# Side-chain swaps in a nanobody against a polyketide cyclase family protein

A phenylalanine on a helix marked the site, amid aliphatic side chains and several acidic ones. It belonged to the target, a protein of the polyketide cyclase / dehydrase and lipid transport family.

Target sequence: MKKISISFELPTVSMPHKIWPYFTDFSLRKLWETDLEEFTITGEMKSGVNGLFKLENMPAMKVVLSTVLINRELTERFDIPDIGALFFSHQIIEYSDNKYAIKAVIELEPTVELSNKVCYDFLKNISNDIIDKAFLLKELVEK

Starting nanobody: EVQLVESGGGLVQAGGSLRLSCVASGITINDGWMAWYRQPPGNERDWVATIFGKGTLYADSVKGRFTVSRDNAKNTLYLQMNSLEPEDTATYYCWDYAEDIWGQGTLVTVSS

Backbone model:
């Protein structure tokens, strides 16, 4: 079973503890993910918690927070029936002392045979706003 | 009150083309997850194509011949089927992920 992903990184001078609430707190997340209408979870913010995620012009979608690593990674899993799983990962990367980056990863893990090109074309077509959102987040956390 | 209604099926000769429509009522399909499936006579239902946002995925058996698309203003999902083969003979179903609902299907028969 293969995993196919695309990612984008932006360097930042902001500290992880300042960035992290912008992934997990709806009111802060909506400031950079401006099409977000709902992001609710059914318990504590920890790996495996279920939730509901809704963007403008889309139905509400069931989500599992497959990875919650405080100040490091929030990964959202969406199951696509008969196709596999789609992951949206928001990460804070530390390269060296006081050098950080905000990283977004979109990953498809198919359960059917799909060529690499088909998978990359799909990811490309659903990720057109990833860069714009990353720049908004950078501006917010560096203020 | 929530319905998906497929149309556009019929009898076509091999090598021909058909365009299927799936009109939704009672819901707005927007950029949500939707798919086409097909059930050949006497067989299980098979996945054909999926659309999610602007992304599309196709089963290997139809890649390059079929195109899924939608028109949000008409609340309609489409399947353009070209270069039809007898093996494409099936009842074609539209499916919406968010509501987990199916249409009643439209029959496509491809003659040799």
């Amino acid at each position: 079973m293969k995993k196919i992903s695309i990612s984008f990184e932006l360097p930042t001078v902001s500290m992880p503890h300042k960035i992290w609430p912008y992934f997990t707190d709806f009111s802060l997340r909506k400031l950079w993910e401006t099409d977000l209408e709902e992001f609710t979870i059914t318990g504590e913010m920890k790996s495996g918690v279920n939730g509901l995620f809704k963007l403008e012009n889309m139905p509400a979608m069931k989500v599992v927070l497959s990875t919650v690593l405080i100040n490091r990674e929030l990964t959202e899993r969406f199951d696509i029936p008969d196709i596999g799983a789609l992951f949206f990962s928001h990460q804070i990367i530390e390269y060296s002392d006081n050098k950080y980056a905000i990283k977004a990863v979109i990953e498809l893990e198919p359960t059917v045979e799909l060529s690499n090109k088909v998978c990359y074309d799909f990811l490309k077509n659903i990720s057109n706003d990833i860069i714009d959102k990353a720049f908004l987040l950078k501006e917010l956390v560096e203020k | 009150e929530v319905q998906l209604v497929e149309s556009g099926g019929g009898l076509v000769q091999a090598g021909g083309s058909l365009r299927l429509s799936c009109v939704a009522s009672g819901i707005t399909i927007n950029d949500g997850w939707m798919a086409w499936y097909r059930q050949p006579p006497g067989n299980e239902r098979d996945w054909v194509a999926t659309i999610f946002g602007k992304g599309t995925l196709y089963a290997d058996s139809v890649k390059g011949r079929f195109t899924v698309s939608r028109d949000n203003a008409k609340n309609t999902l489409y399947l353009q089927m070209n270069s039809l083969e007898p093996e494409d003979t099936a009842t074609y179903y539209c499916w919406d992920y968010a509501e987990d609902i199916w249409g009643q299907g439209t029959l496509v028969t491809v003659s040799s």

Every structure and binding effect described here was predicted by computation, and none was measured. Numbering is sequential along each chain and follows no antibody scheme. All swaps were in the binder.

## G53R+A98G

G53R+A98G was flagged as a predicted affinity gain over the start. In CDR2, Gly53 had made no steady contact, whereas Arg53 formed salt bridges with target Asp35 and Asp129, lay against Ile126 and hydrogen-bonded to its backbone, although target Lys133 was close. In CDR3, Gly98 gave up most of alanine's contact with target Pro59. Neither swap was isolated, and both were carried forward.

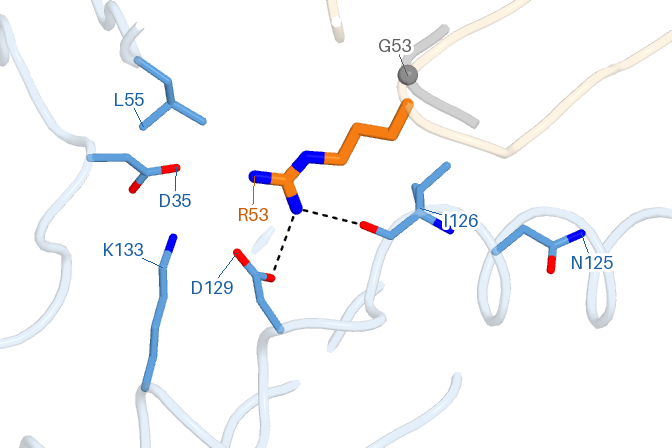
G53R near target Asp35, Ile126 and Asp129, with the old side chain gray, the new one orange and target residues blue. Only one of the repeated predictions is pictured each time, with dashes for its possible hydrogen bonds; only those that persist from model to model count as bonds in the text.

## W33Y

W33Y likely made a poorer binder than the running best. Trp33 in CDR1 had spanned target Met61, Ile80 and Leu86, while tyrosine kept only Ile80. The smaller, more polar ring apparently covered this hydrophobic patch less well.

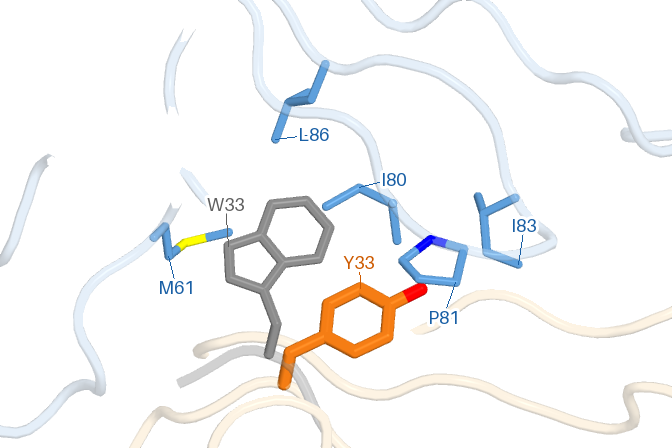
W33Y beside target Met61, Ile80 and Leu86.

## I29L+G98L

Carrying I29L+G98L, the candidate was predicted to bind more weakly than the running best. Position 29 in CDR1 lost its faint contact with target Asn57, while Leu98 settled against target Pro59. These contacts did not explain the loss.

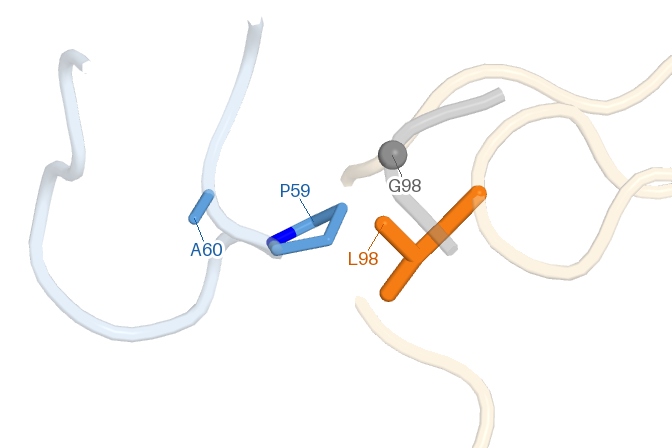
G98L beside target Pro59 and Ala60.

## Y58P

After Y58P, the binder showed a computed gain in affinity, and the swap was kept. This CDR2 position only grazed the target, at Leu114 before and at Leu114 and Val118 afterward. Elsewhere, binder Phe52 picked up target Phe122 and binder Leu57 lost target Leu114. Proline restricts the backbone, so it may have helped by positioning its neighbors.

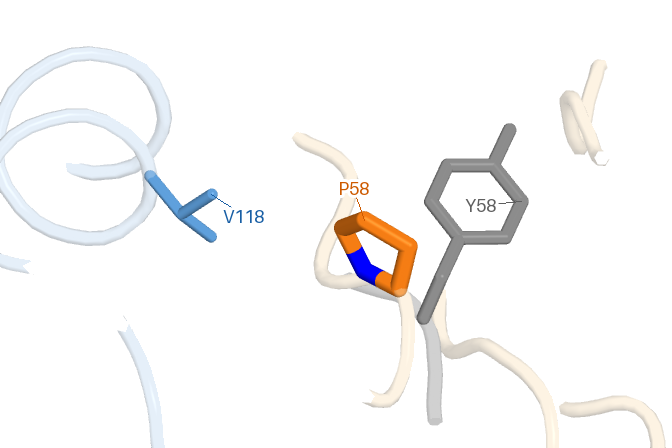
Y58P near target Val118.

## W33F+L57F

W33F+L57F made predicted binding much weaker. Phe33 kept target Ile80 but traded Leu86 and Phe122 for Met61. In CDR2, Phe57 added target Ile83, Leu114 and Val118 to leucine's contacts with Leu108 and Phe122. A smaller ring at 33, crowding at 57, or both could have been responsible.

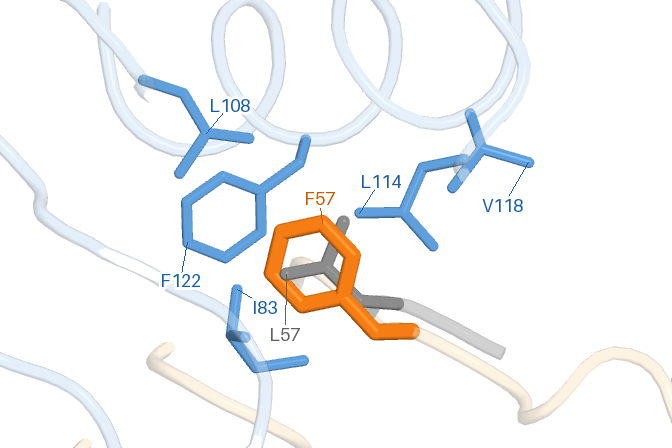
L57F among target Ile83, Leu108, Leu114, Val118 and Phe122.

## G55H+Y97T

G55H+Y97T was flagged for a large predicted affinity loss. His55 in CDR2 pressed against target Phe122, Asn125 and Ile126, which glycine had only skimmed, and binder Phe52 lost target Leu86 and Phe122. In CDR3, Thr97 gave up tyrosine's contact with target Met61, most of that with Pro81, and a hydrogen bond to the Asp79 backbone. Crowding at the helix was a plausible cause, though not an isolated one.

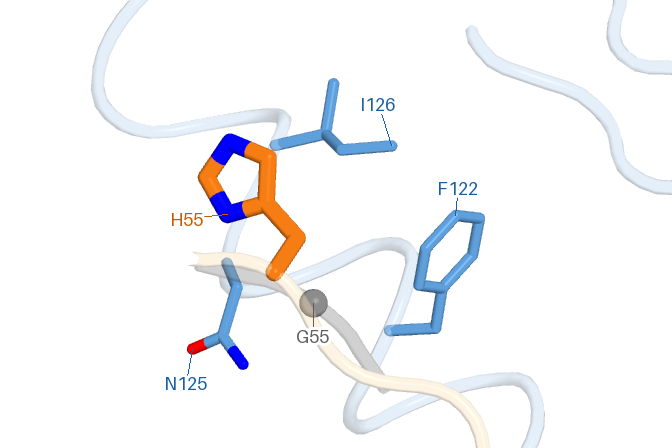
G55H against target Phe122, Asn125 and Ile126.

## F52L

F52L left the binder likely on par with the running best and was not kept. Phe52 in CDR2 had touched target Met58, Leu86, Phe122 and Ile126, while leucine retained only Phe122. New contacts from binder Thr50 and Leu57 to target Ile83 may have compensated.

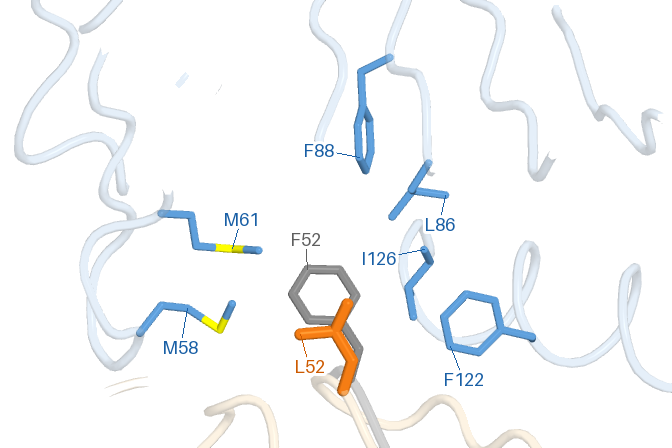
F52L among target Met58, Leu86, Phe122 and Ile126.

## F52R+R53H

With F52R+R53H, the candidate was expected to be a far weaker binder. Arg52 held only target Met58, and His53 lost the salt bridge to target Asp129 with nothing steady in its place. Putting a charge among hydrophobic residues was probably costly, but the two effects could not be separated.

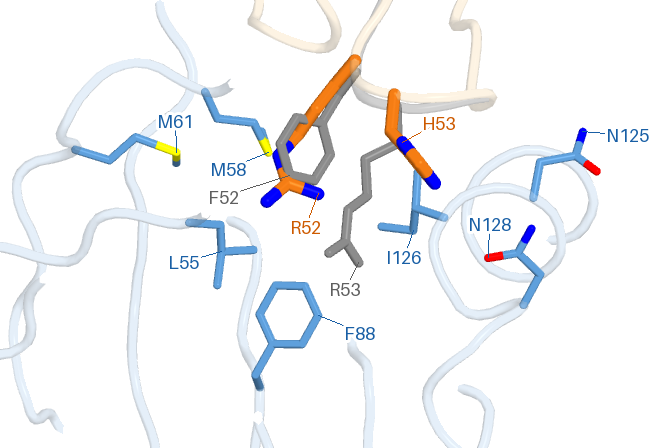
F52R+R53H near target Met58, Met61 and Ile126.

## G55L

After G55L, computed affinity fell far below that of the running best. Glycine had sat just off target Phe122, Asn125 and Ile126, and the leucine candidate could not be placed reliably on the target. Together with the histidine result, this suggested too little room for a bulky side chain.

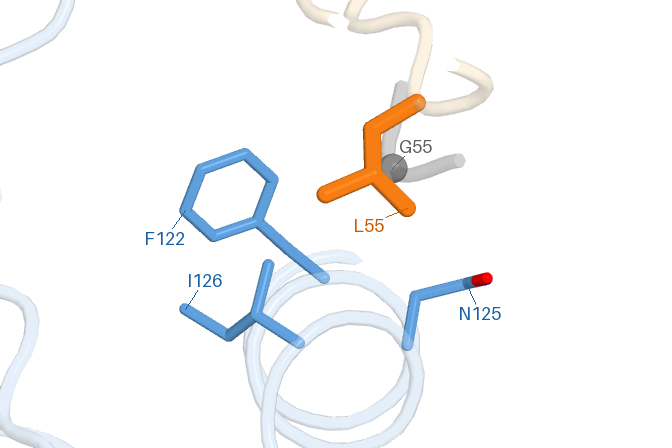
G55L near target Phe122, Asn125 and Ile126.

## N30Y+W33Y

N30Y+W33Y weakened modelled binding. Position 30 in CDR1 touched target Asn57 with either side chain, while Tyr33 kept target Ile80 and lost Leu86 and Phe122. This echoed W33Y alone and left the effect of N30Y uncertain.

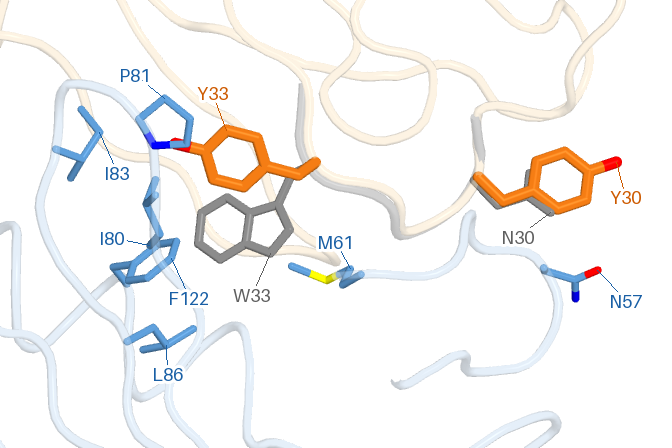
N30Y+W33Y near target Asn57, Ile80, Leu86 and Phe122.

## L57H

L57H drew a flag for a large predicted loss of affinity. Leucine had rested against target Leu108 and Phe122, and no dependable binding arrangement emerged with histidine. A polar ring presumably suited these greasy neighbors poorly.

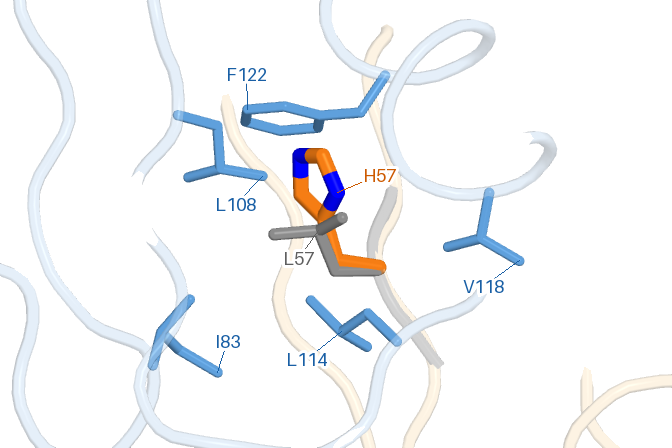
L57H, laid onto the earlier design's pose, among target Ile83, Leu108 and Phe122.

## D31V+Y97N

D31V+Y97N likely gave a poorer binder than the running best. Val31 in CDR1 met target Met58 as aspartate had. Asn97 only brushed target Pro81 and lost both Met61 and the hydrogen bond to Asp79. The contacts changed at 97, but either swap could have carried the cost.

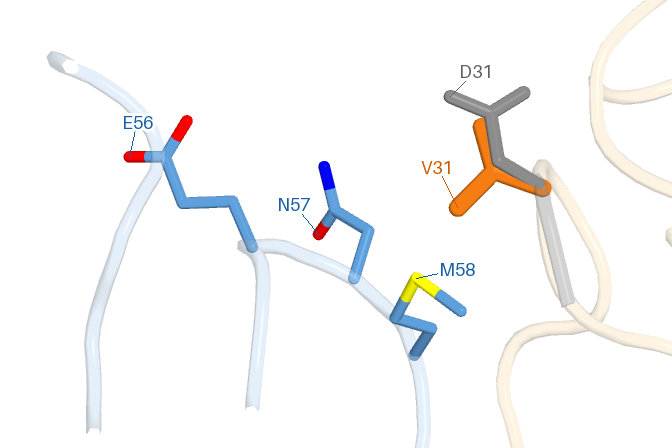
D31V beside target Glu56, Asn57 and Met58.

## G32R+Y97W

Carrying G32R+Y97W, the binder was predicted to be weaker. Arg32 in CDR1 leaned on target Pro59, which glycine had scarcely reached, while binder Asn30 and Asp31 lost target Asn57 and Met58, respectively. Trp97 retained target Met61 and Pro81 but not the bond to Asp79. A disturbed CDR1 loop was one possible explanation.

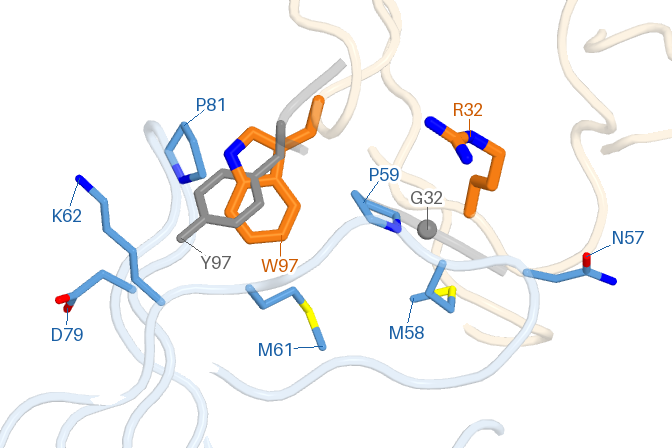
G32R+Y97W near target Pro59, Met61, Asp79 and Pro81.

## T56A+Y97E

After T56A+Y97E, the candidate showed a predicted gain in affinity and became the running best. Ala56 in CDR2 grazed target Phe122 just as threonine had. Glu97 made no steady contact, abandoning target Met61, Asp79 and Pro81, so the swapped residues' own contacts did not explain the gain. It may have been indirect, since binder Thr50 and Leu57 gained target Ile83, and binder Asp60 no longer had its charge close to that of target Glu113.

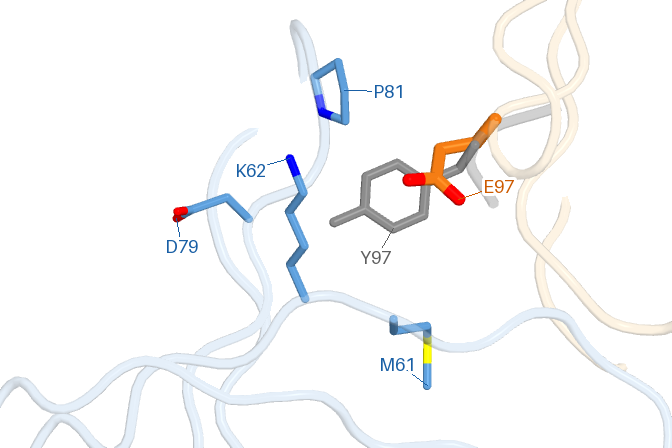
Y97E near target Met61, Lys62, Asp79 and Pro81.

## N30D+R53G

N30D+R53G made computed binding weaker. Asp30 preserved asparagine's contacts with target Asn57 and Met58. Gly53 lost the salt bridge to target Asp35, the contacts with Met58 and Ile126, and the backbone hydrogen bond. These losses, the new charge at 30, or both may have mattered.

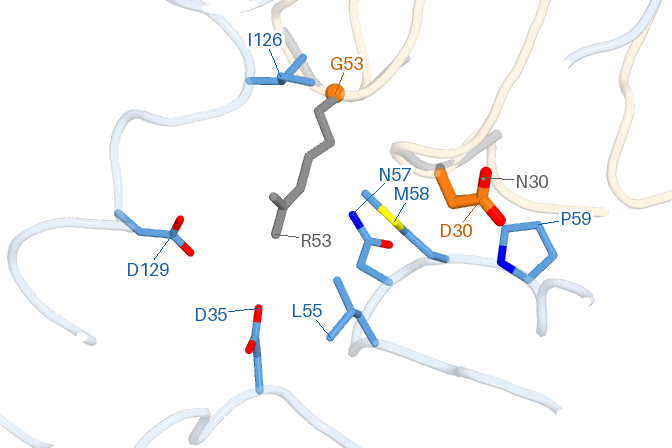
N30D+R53G near target Asp35, Asn57, Met58 and Ile126.

## R53G+A56T

R53G+A56T was flagged as leaving predicted affinity about the same, and was not kept. Gly53 again shed all of arginine's contacts, and Thr56, like alanine, hardly met target Phe122. The contacts did not account for this parity, which cautioned against treating Arg53 or Ala56 as essential.

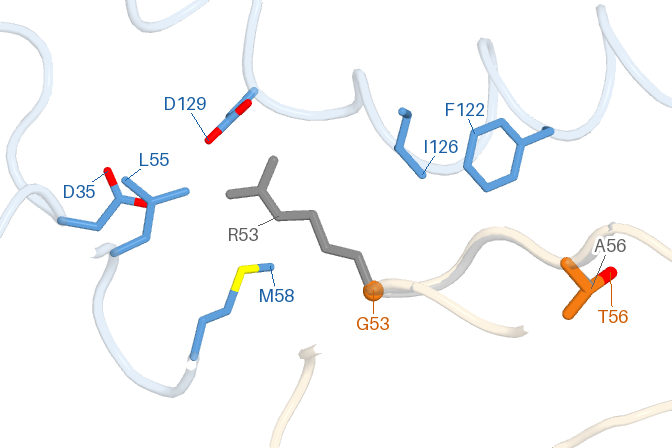
R53G+A56T near target Asp35, Phe122 and Ile126.

## L57F

L57F likely produced a far poorer binder than the running best. Phenylalanine added target Leu108 and Leu114 to leucine's Ile83 and Phe122. However, binder Thr50 lost target Ile83, and binder Arg53 lost both its packing and its hydrogen bond at target Ile126. The larger ring may have gained its contacts by displacing the rest of CDR2.

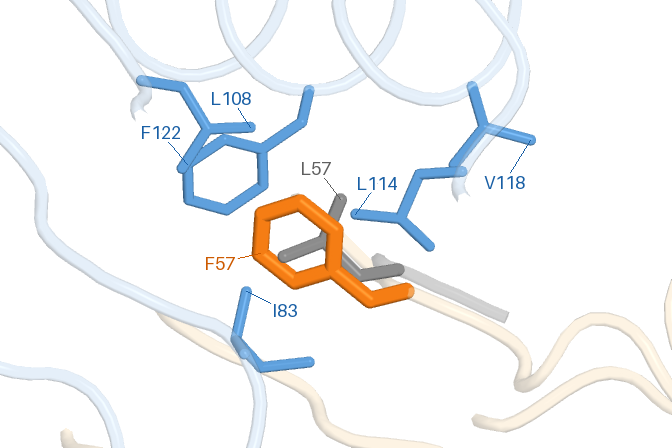
L57F among target Ile83, Leu108, Leu114 and Phe122.

## G53R+T56A+Y58P+Y97E+A98G

The best design overall carried these five swaps. It was predicted to bind far better than the start, with a confidently modelled interface.

Final sequence: EVQLVESGGGLVQAGGSLRLSCVASGITINDGWMAWYRQPPGNERDWVATIFRKGALPADSVKGRFTVSRDNAKNTLYLQMNSLEPEDTATYYCWDEGEDIWGQGTLVTVSS

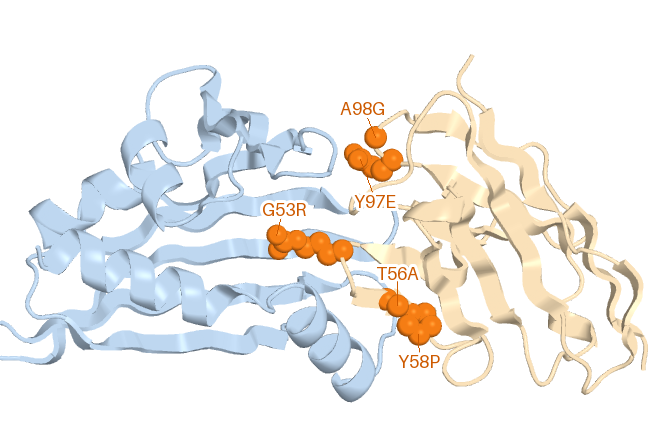
The final complex, with the target pale blue, the binder pale orange and side chains that differ from the start as orange spheres.

The predictions favored a closely fitted hydrophobic center around target Phe122. In the binder, that meant tryptophan at 33 to cover target Ile80 and Leu86, leucine at 57 against target Ile83, phenylalanine or leucine at 52, glycine at 55 and proline at 58. Around this center, binder Asn30 and Asp31 met target Asn57, binder Tyr37 hydrogen-bonded to target Asp82, and binder Trp47 and Trp95 lay on target Ile83 and Pro81, respectively. Binder Arg53 suited the nearby acidic residues without appearing indispensable, and position 97 needed no steady contact.

The predictions disfavored smaller rings at 33, bulk at 55, either ring tried at 57, and possibly charge at 52. They favored side chains that fitted the available space over those that simply touched more of the target.